The site on this CENP-V/GFA domain-containing protein from Betaproteobacteria mixed acidic and basic side chains with nonpolar patches and exposed backbone. A binder had to pair charges and hydrogen bonds across helices, strands and loops while fitting closely enough to displace water.

Target sequence: MSHKFEGGCAHIRTHSDHAPIDNHICHGAATQRVTGQASAQVAYFNHDELVVENIDLVERQPFDSEDPSNPLVFATCRTCNAPIMIGDKLGRIRGVIPALMGYDASFPSATYHANRGPAASGTAPDDGLPVHAGLRPDFVWPPEM

Starting binder, a 70-residue minibinder: MELFDDEKLEAYIRRLVEEEGDEDARELLEAFLRFAPSGPGYQGEFIHYMKRKNRRGFEILMRFMRENPQ

All structures and binding outcomes here were computer predictions, not measurements. Each design was made from, and compared with, the best so far, called the template. Swaps were always in the binder, and target residues are marked as such.

## Design 1: positions 42 and 65

Tyr42Gly removed a ring that lay against target Arg60, and Met65Arg replaced a residue with no lasting contact. With these swaps, the predicted complex weakened. Arg65 hydrogen-bonded to the backbone of target Met145, but Gly42 only grazed Arg60, and packing against target Asp56 and Met85 disappeared. The lost packing may have outweighed the new bond.

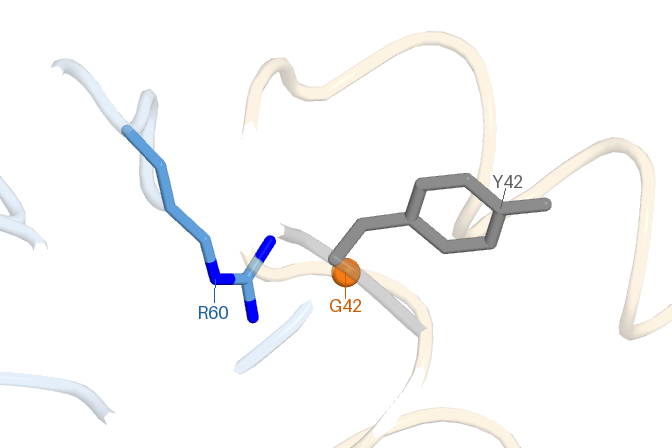
Tyr42Gly beside target Arg60, with the old side chain gray, the new one orange and target residues blue. Dashes in these pictures mark polar contacts in a single prediction; the text goes by what most predictions agree on, which may be fewer bonds.

## Design 2: positions 47 and 58

Ile47Ala shortened a side chain resting on target Met145, while Phe58His changed one with no regular partner. In predicted binding, this variant was impaired. Ala47, His58 and binder Lys51 all touched Met145, so the contacts did not explain the decline.

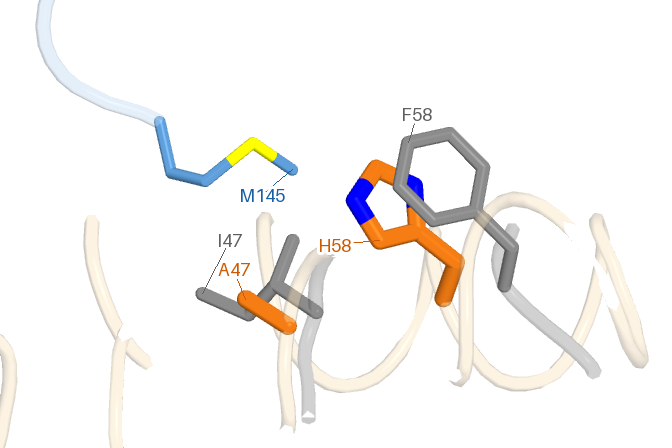
Ile47Ala and Phe58His with target Met145.

## Design 3: positions 36, 42 and 65

Ala36Arg, at a position without stable contacts, joined Tyr42Gly, at the ring against target Arg60, and Met65Arg, at another unengaged position. The result was probably a much worse binder, and it could not be placed reliably. Only Arg36 distinguished it from design 1, suggesting that its bulk or charge was unwelcome near target Arg60 and Arg78.

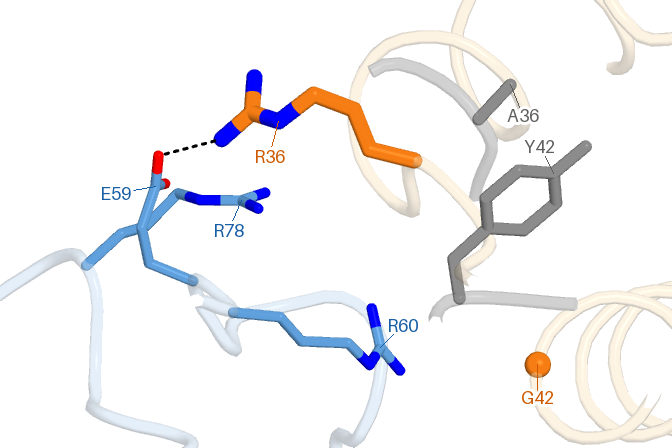
Ala36Arg and Tyr42Gly with target Glu59, Arg60 and Arg78.

## Design 4: positions 47 and 65

Ile47Val trimmed the side chain on target Met145, and Met65Arg again replaced the unengaged methionine. Once both were in the sequence, predicted affinity was higher, and this became the template. Val47 kept its contact while Arg65 bonded to the backbone of Met145. Arginine plausibly suited this end of the target chain, though neither swap was tested alone.

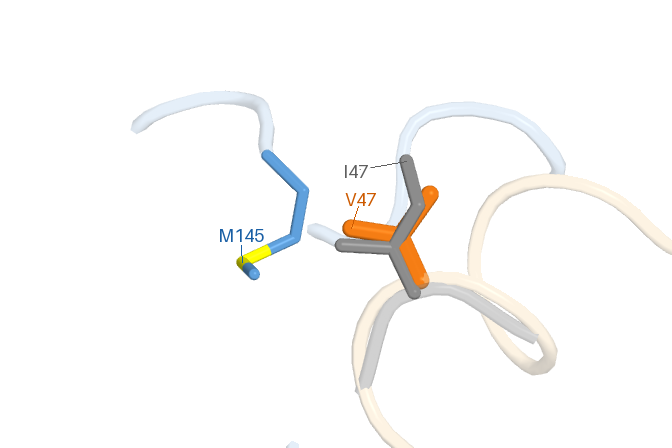
Ile47Val with target Met145.

## Design 5: positions 41 and 42

Gly41Gln added a side chain where the binder skimmed target Arg60, Val73, Asp88 and Lys89, and Tyr42Trp enlarged the ring on Arg60. Introduced into the template, they produced a large loss in predicted binding. No dependable arrangement emerged, perhaps because this tight turn lacked room for the added bulk.

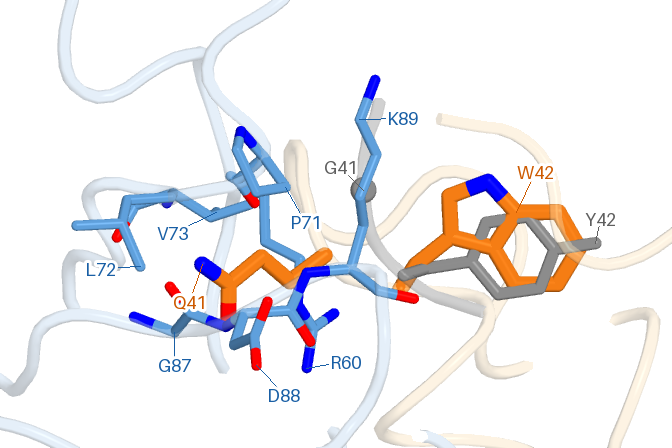
Gly41Gln and Tyr42Trp laid onto the template's pose, with target Arg60, Val73, Asp88, Lys89 and neighbors.

## Design 6: positions 1, 22 and 42

Met1Gln changed a residue touching target Leu90, Asp22Asn one away from the interface, and Tyr42Gly the ring on target Arg60. For this variant, predicted affinity improved, making it the template. Gln1 kept Leu90 and formed a backbone hydrogen bond with target Ser69, while binder Leu3 settled against target Glu144 and Met145. Better seating of the binder's N-terminus may have offset the packing that binder residues 42 and 45 gave up.

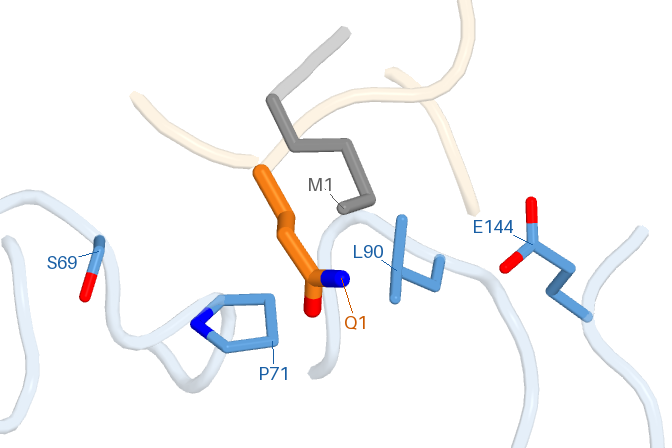
Met1Gln with target Ser69, Pro71, Leu90 and Glu144.

## Design 7: positions 2, 35 and 47

Glu2Asp and Phe35Tyr altered residues that brushed target Leu90 and Arg60, respectively, and Val47Ile enlarged the contact with target Met145. Owing to these swaps, the modelled complex weakened sharply. Tyr35 hydrogen-bonded to target Asp56 and Ile47 kept Met145, but Asp2 had no partner, Gln1 left Leu90 and Leu3 left target Glu144. A loosened N-terminus was a possible cause.

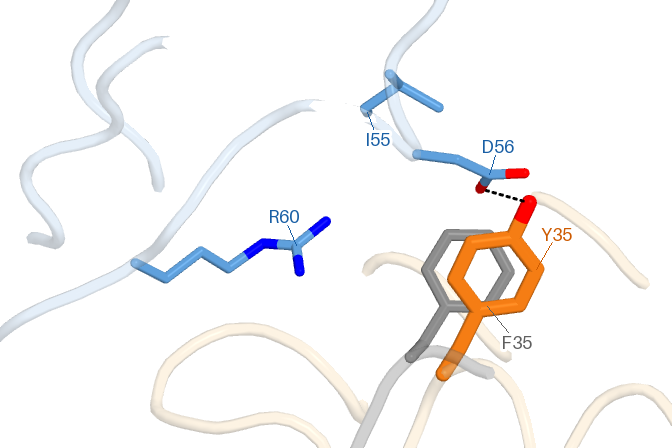
Phe35Tyr with target Ile55, Asp56 and Arg60.

## Design 8: positions 3, 43 and 52

Leu3Ser removed a side chain nestled among target Lys89, Leu90, Glu144 and Met145. Gln43Glu and Arg52Glu put acids where the binder had grazed target Lys89 and Asp48, respectively. Binding was predicted to be severely impaired, with no trustworthy placement. Loss of leucine's nonpolar surface and repulsion from Asp48 were both plausible.

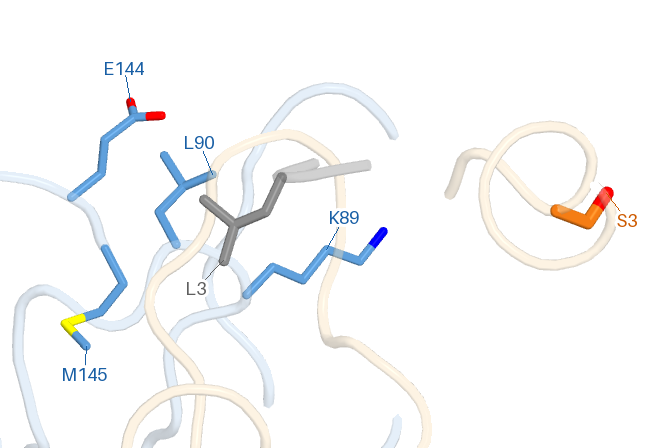
Leu3Ser laid onto the template's pose, with target Lys89, Leu90, Glu144 and Met145.

## Design 9: positions 47 and 52

Val47Ile lengthened the side chain on target Met145, and Arg52Ala removed a charge at the edge of target Asp48. This was probably a far poorer binder. Ile47 kept Met145, Ala52 had no partner, and other contacts shifted, including the loss of binder Ser38's side-chain bond to target Arg60. Arg52 may have supplied more electrostatic attraction than its light contact implied.

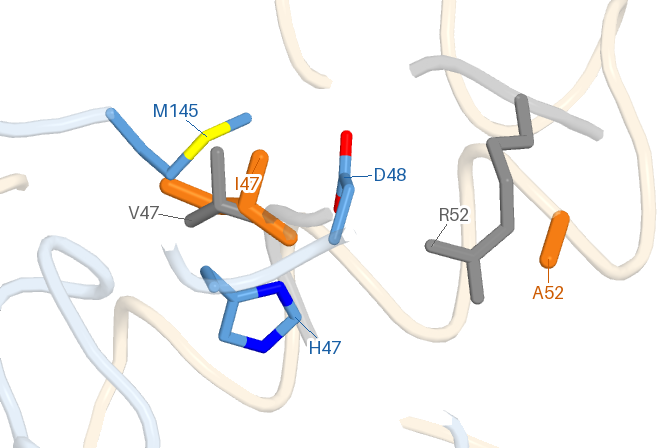
Val47Ile and Arg52Ala with target His47, Asp48 and Met145.

## Design 10: positions 1 and 65

Gln1Met replaced the residue on target Ser69 and Leu90, and Arg65Met removed the hydrogen bond to target Met145. With both methionines back, expected affinity was much lower and the binder's position uncertain. Met1 had been compatible with Arg65 in design 4, which cast suspicion on losing the arginine.

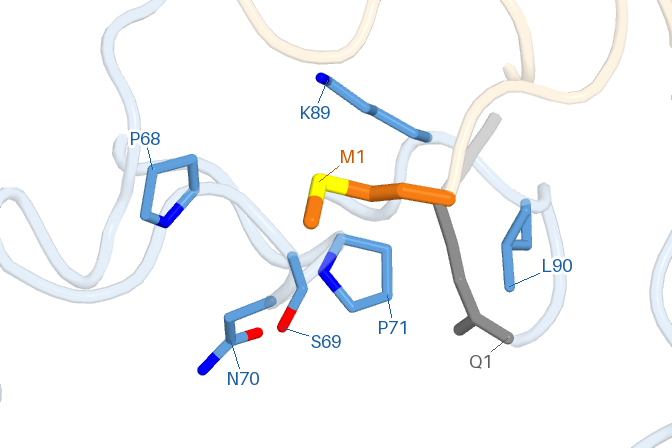
Gln1Met laid onto the template's pose, with target Ser69, Pro71, Lys89, Leu90 and neighbors.

## Design 11: positions 17 and 37

Val17Ala and Pro37Ala changed helical residues with no persistent target contact. They produced a gain in predicted binding and were carried forward as the template. Ala37 only brushed target Glu59, but binder Phe35 gained a backbone bond to target Arg60, and Ser38 traded its side-chain bond with Arg60 for bonds to target Val58 and Arg78. Removing proline may have let the helix end fit the target strand better, though Ala17 could also have contributed.

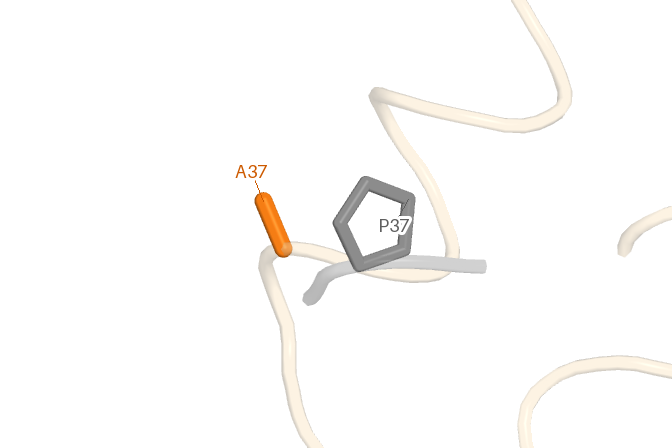
Pro37Ala, with no target residue close enough to draw.

## Design 12: positions 38 and 40

Ser38Gly removed the hydroxyl from a residue bonded to target Val58, Arg60 and Arg78. Pro40Tyr replaced a residue bonded to Arg60 and resting on target Gln61 and Pro62. Predicted affinity held about steady, and the template stayed. Both positions kept backbone bonds to Arg60, and Tyr40 also reached target Val73 and Lys89, perhaps compensating for serine's lost bonds.

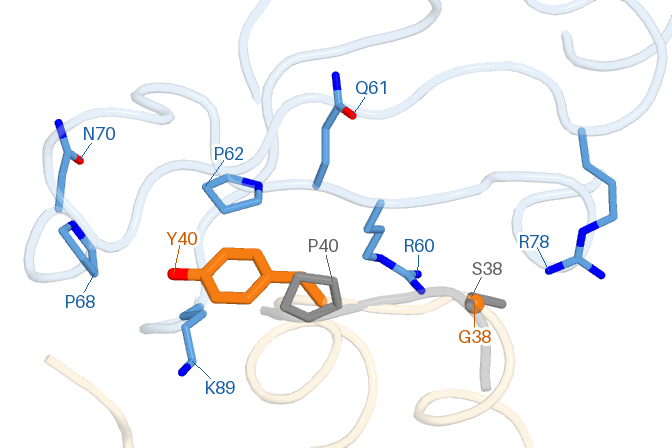
Ser38Gly and Pro40Tyr with target Arg60, Gln61, Pro62, Arg78, Lys89 and neighbors.

## Design 13: positions 9 and 13

Leu9Phe and Ile13Val altered first-helix residues that did not engage the target. The modelled complex stayed about as strong as before. Neither new residue reached the interface, which probably explained the tolerance, although binder Ser38 lost its bond to target Val58.

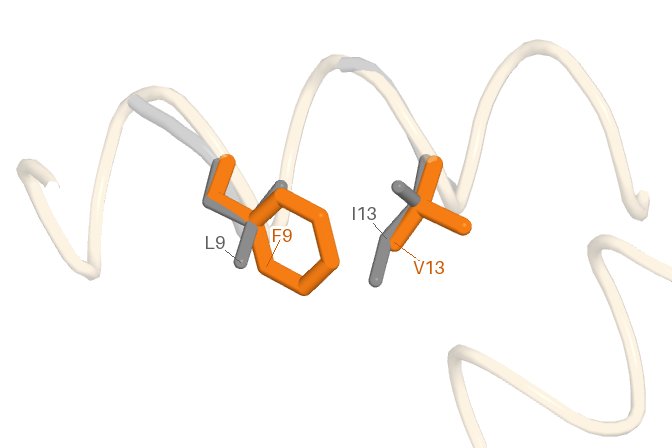
Leu9Phe and Ile13Val, with no target residue close enough to draw.

## Design 14: positions 23 and 47

Glu23Pro changed a residue clear of the target, and Val47Ile the one on target Met145. In predicted binding, the variant was essentially unchanged. Pro23 stayed clear and Ile47 kept Met145, suggesting that either branched side chain could serve at position 47.

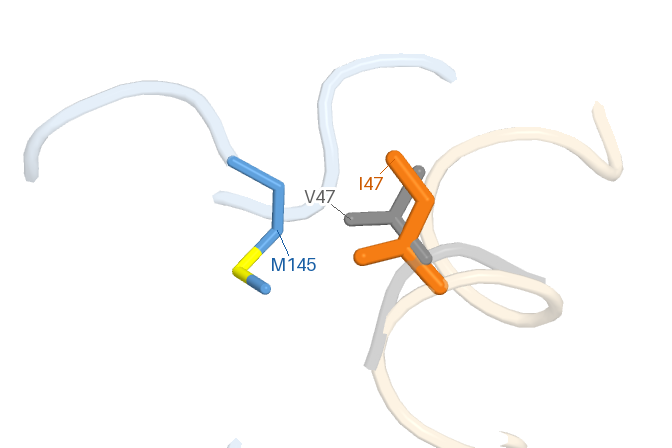
Val47Ile with target Met145.

## Design 15: positions 42 and 47

Gly42Tyr restored the ring where glycine skimmed target Arg60, alongside Val47Ile at target Met145. The change was predicted to be roughly neutral. Ile47 kept its partner and Tyr42 lay on Arg60 again, while binder Ser38 switched from target Val58 and Arg78 back to a side-chain bond with Arg60. The two arrangements seemed comparable.

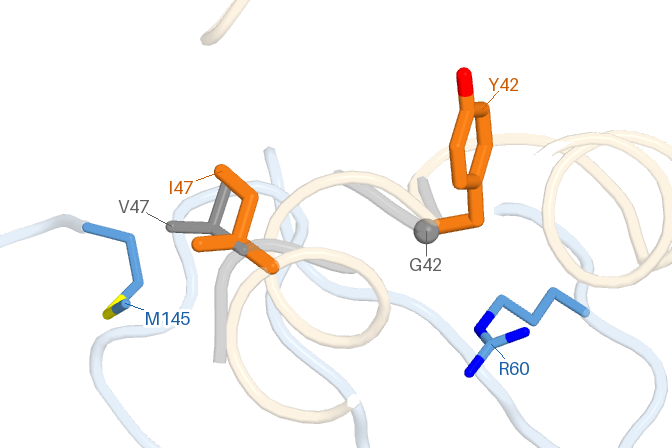
Gly42Tyr and Val47Ile with target Arg60 and Met145.

## Design 16: positions 1, 34 and 42

Gln1Met changed the residue on target Leu90, Arg34Gln removed a salt bridge to target Asp56, and Gly42Glu added an acid beside target Arg60. Once these were in place, computed affinity was far lower. Met1 reached target Ser69 and Pro71, and Glu42 formed a salt bridge with Arg60, but Gln34 found no partner and bonds from binder Phe35 and Ser38 were lost. The new ion pair apparently could not make up for those losses.

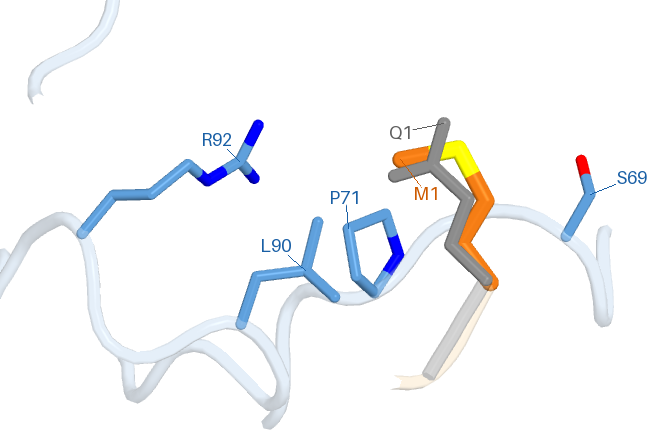
Gln1Met with target Ser69, Pro71, Leu90 and Arg92.

## Design 17: positions 39 and 45

Gly39Ala added a methyl to a residue whose backbone bonded to target Arg60. Glu45Arg reversed a charge that paired with target Arg94 and sat against target His47 and Ile55. Together they caused a large predicted loss in binding and left the complex poorly defined. Repulsion from Arg94 was a likely reason, though alanine might also have strained the loop.

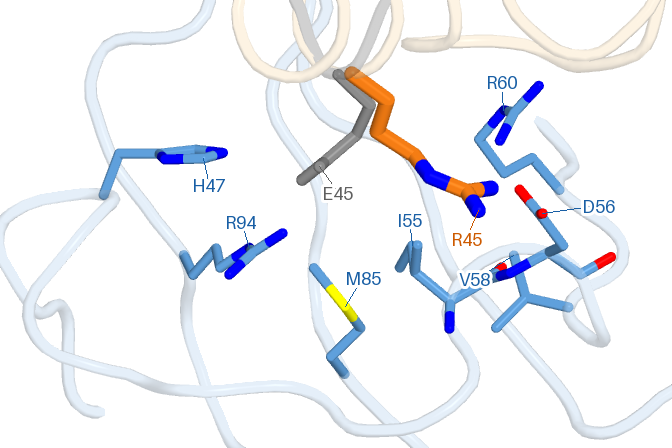
Glu45Arg laid onto the template's pose, with target His47, Ile55, Arg60, Arg94 and neighbors.

## Design 18: positions 37, 47 and 65

Ala37Pro returned proline beside target Glu59, while Val47Ile and Arg65Met changed residues that touched and hydrogen-bonded target Met145, respectively. Predicted affinity declined steeply, and no convincing placement was found. Since Ile47 had been tolerated in designs 14 and 15, the proline, the lost arginine or both were the likelier causes.

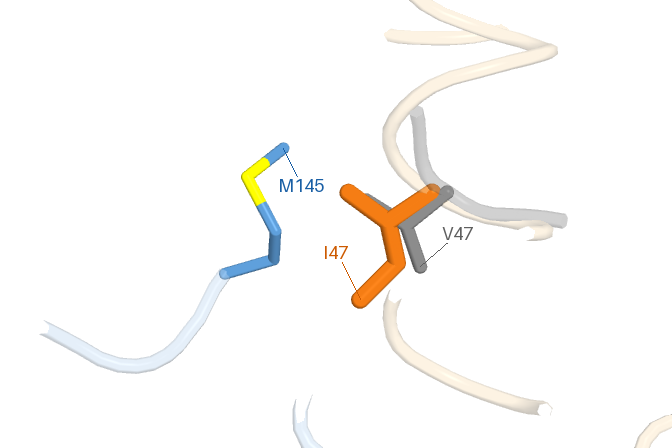
Val47Ile laid onto the template's pose, with target Met145.

## What the predictions favored

Design 11 was the best overall, with a confidently modelled interface and far better predicted binding than the start. It carried Met1Gln, Val17Ala, Asp22Asn, Pro37Ala, Tyr42Gly, Ile47Val and Met65Arg.

Final binder: QELFDDEKLEAYIRRLAEEEGNEDARELLEAFLRFAASGPGGQGEFVHYMKRKNRRGFEILMRFRRENPQ

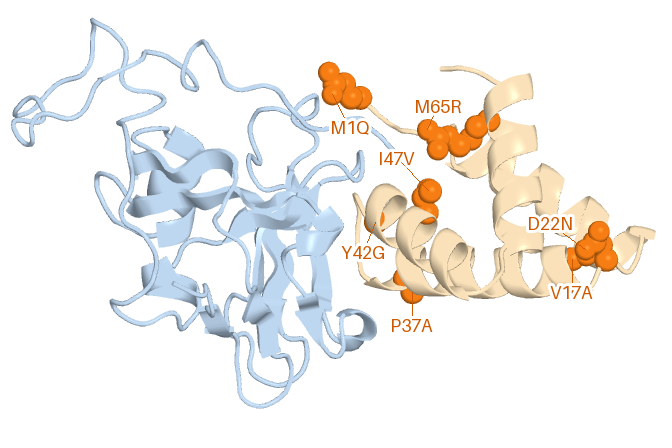
The final complex, with the target pale blue, the binder pale orange and side chains that differ from the start as orange spheres.

The predictions favored a binder whose backbone met target Arg60 through positions 35 and 38 to 40, and target Lys89 through Gly44. Complementary charges flanked these bonds: Arg34 for target Asp56, Glu45 for target Arg94 and Glu2 for target Lys89. Target Met145 was best served by nonpolar Leu3, valine or isoleucine at 47, and Arg65 as a hydrogen-bond donor. Binder His48, never varied, bonded to target His47 and Gly91.

Alanine at 37, glycine at 39 and 41, and arginine at 52 looked worth keeping, while position 42 could take glycine or tyrosine. The changes to avoid were arginine at 36, added bulk in the turn at 41 and 42, a small polar residue at 3, and removal or reversal of the charges at 34, 45, 52 and 65. Most of these preferences were inferred from combined swaps, so they were less certain than the outcomes of the whole designs.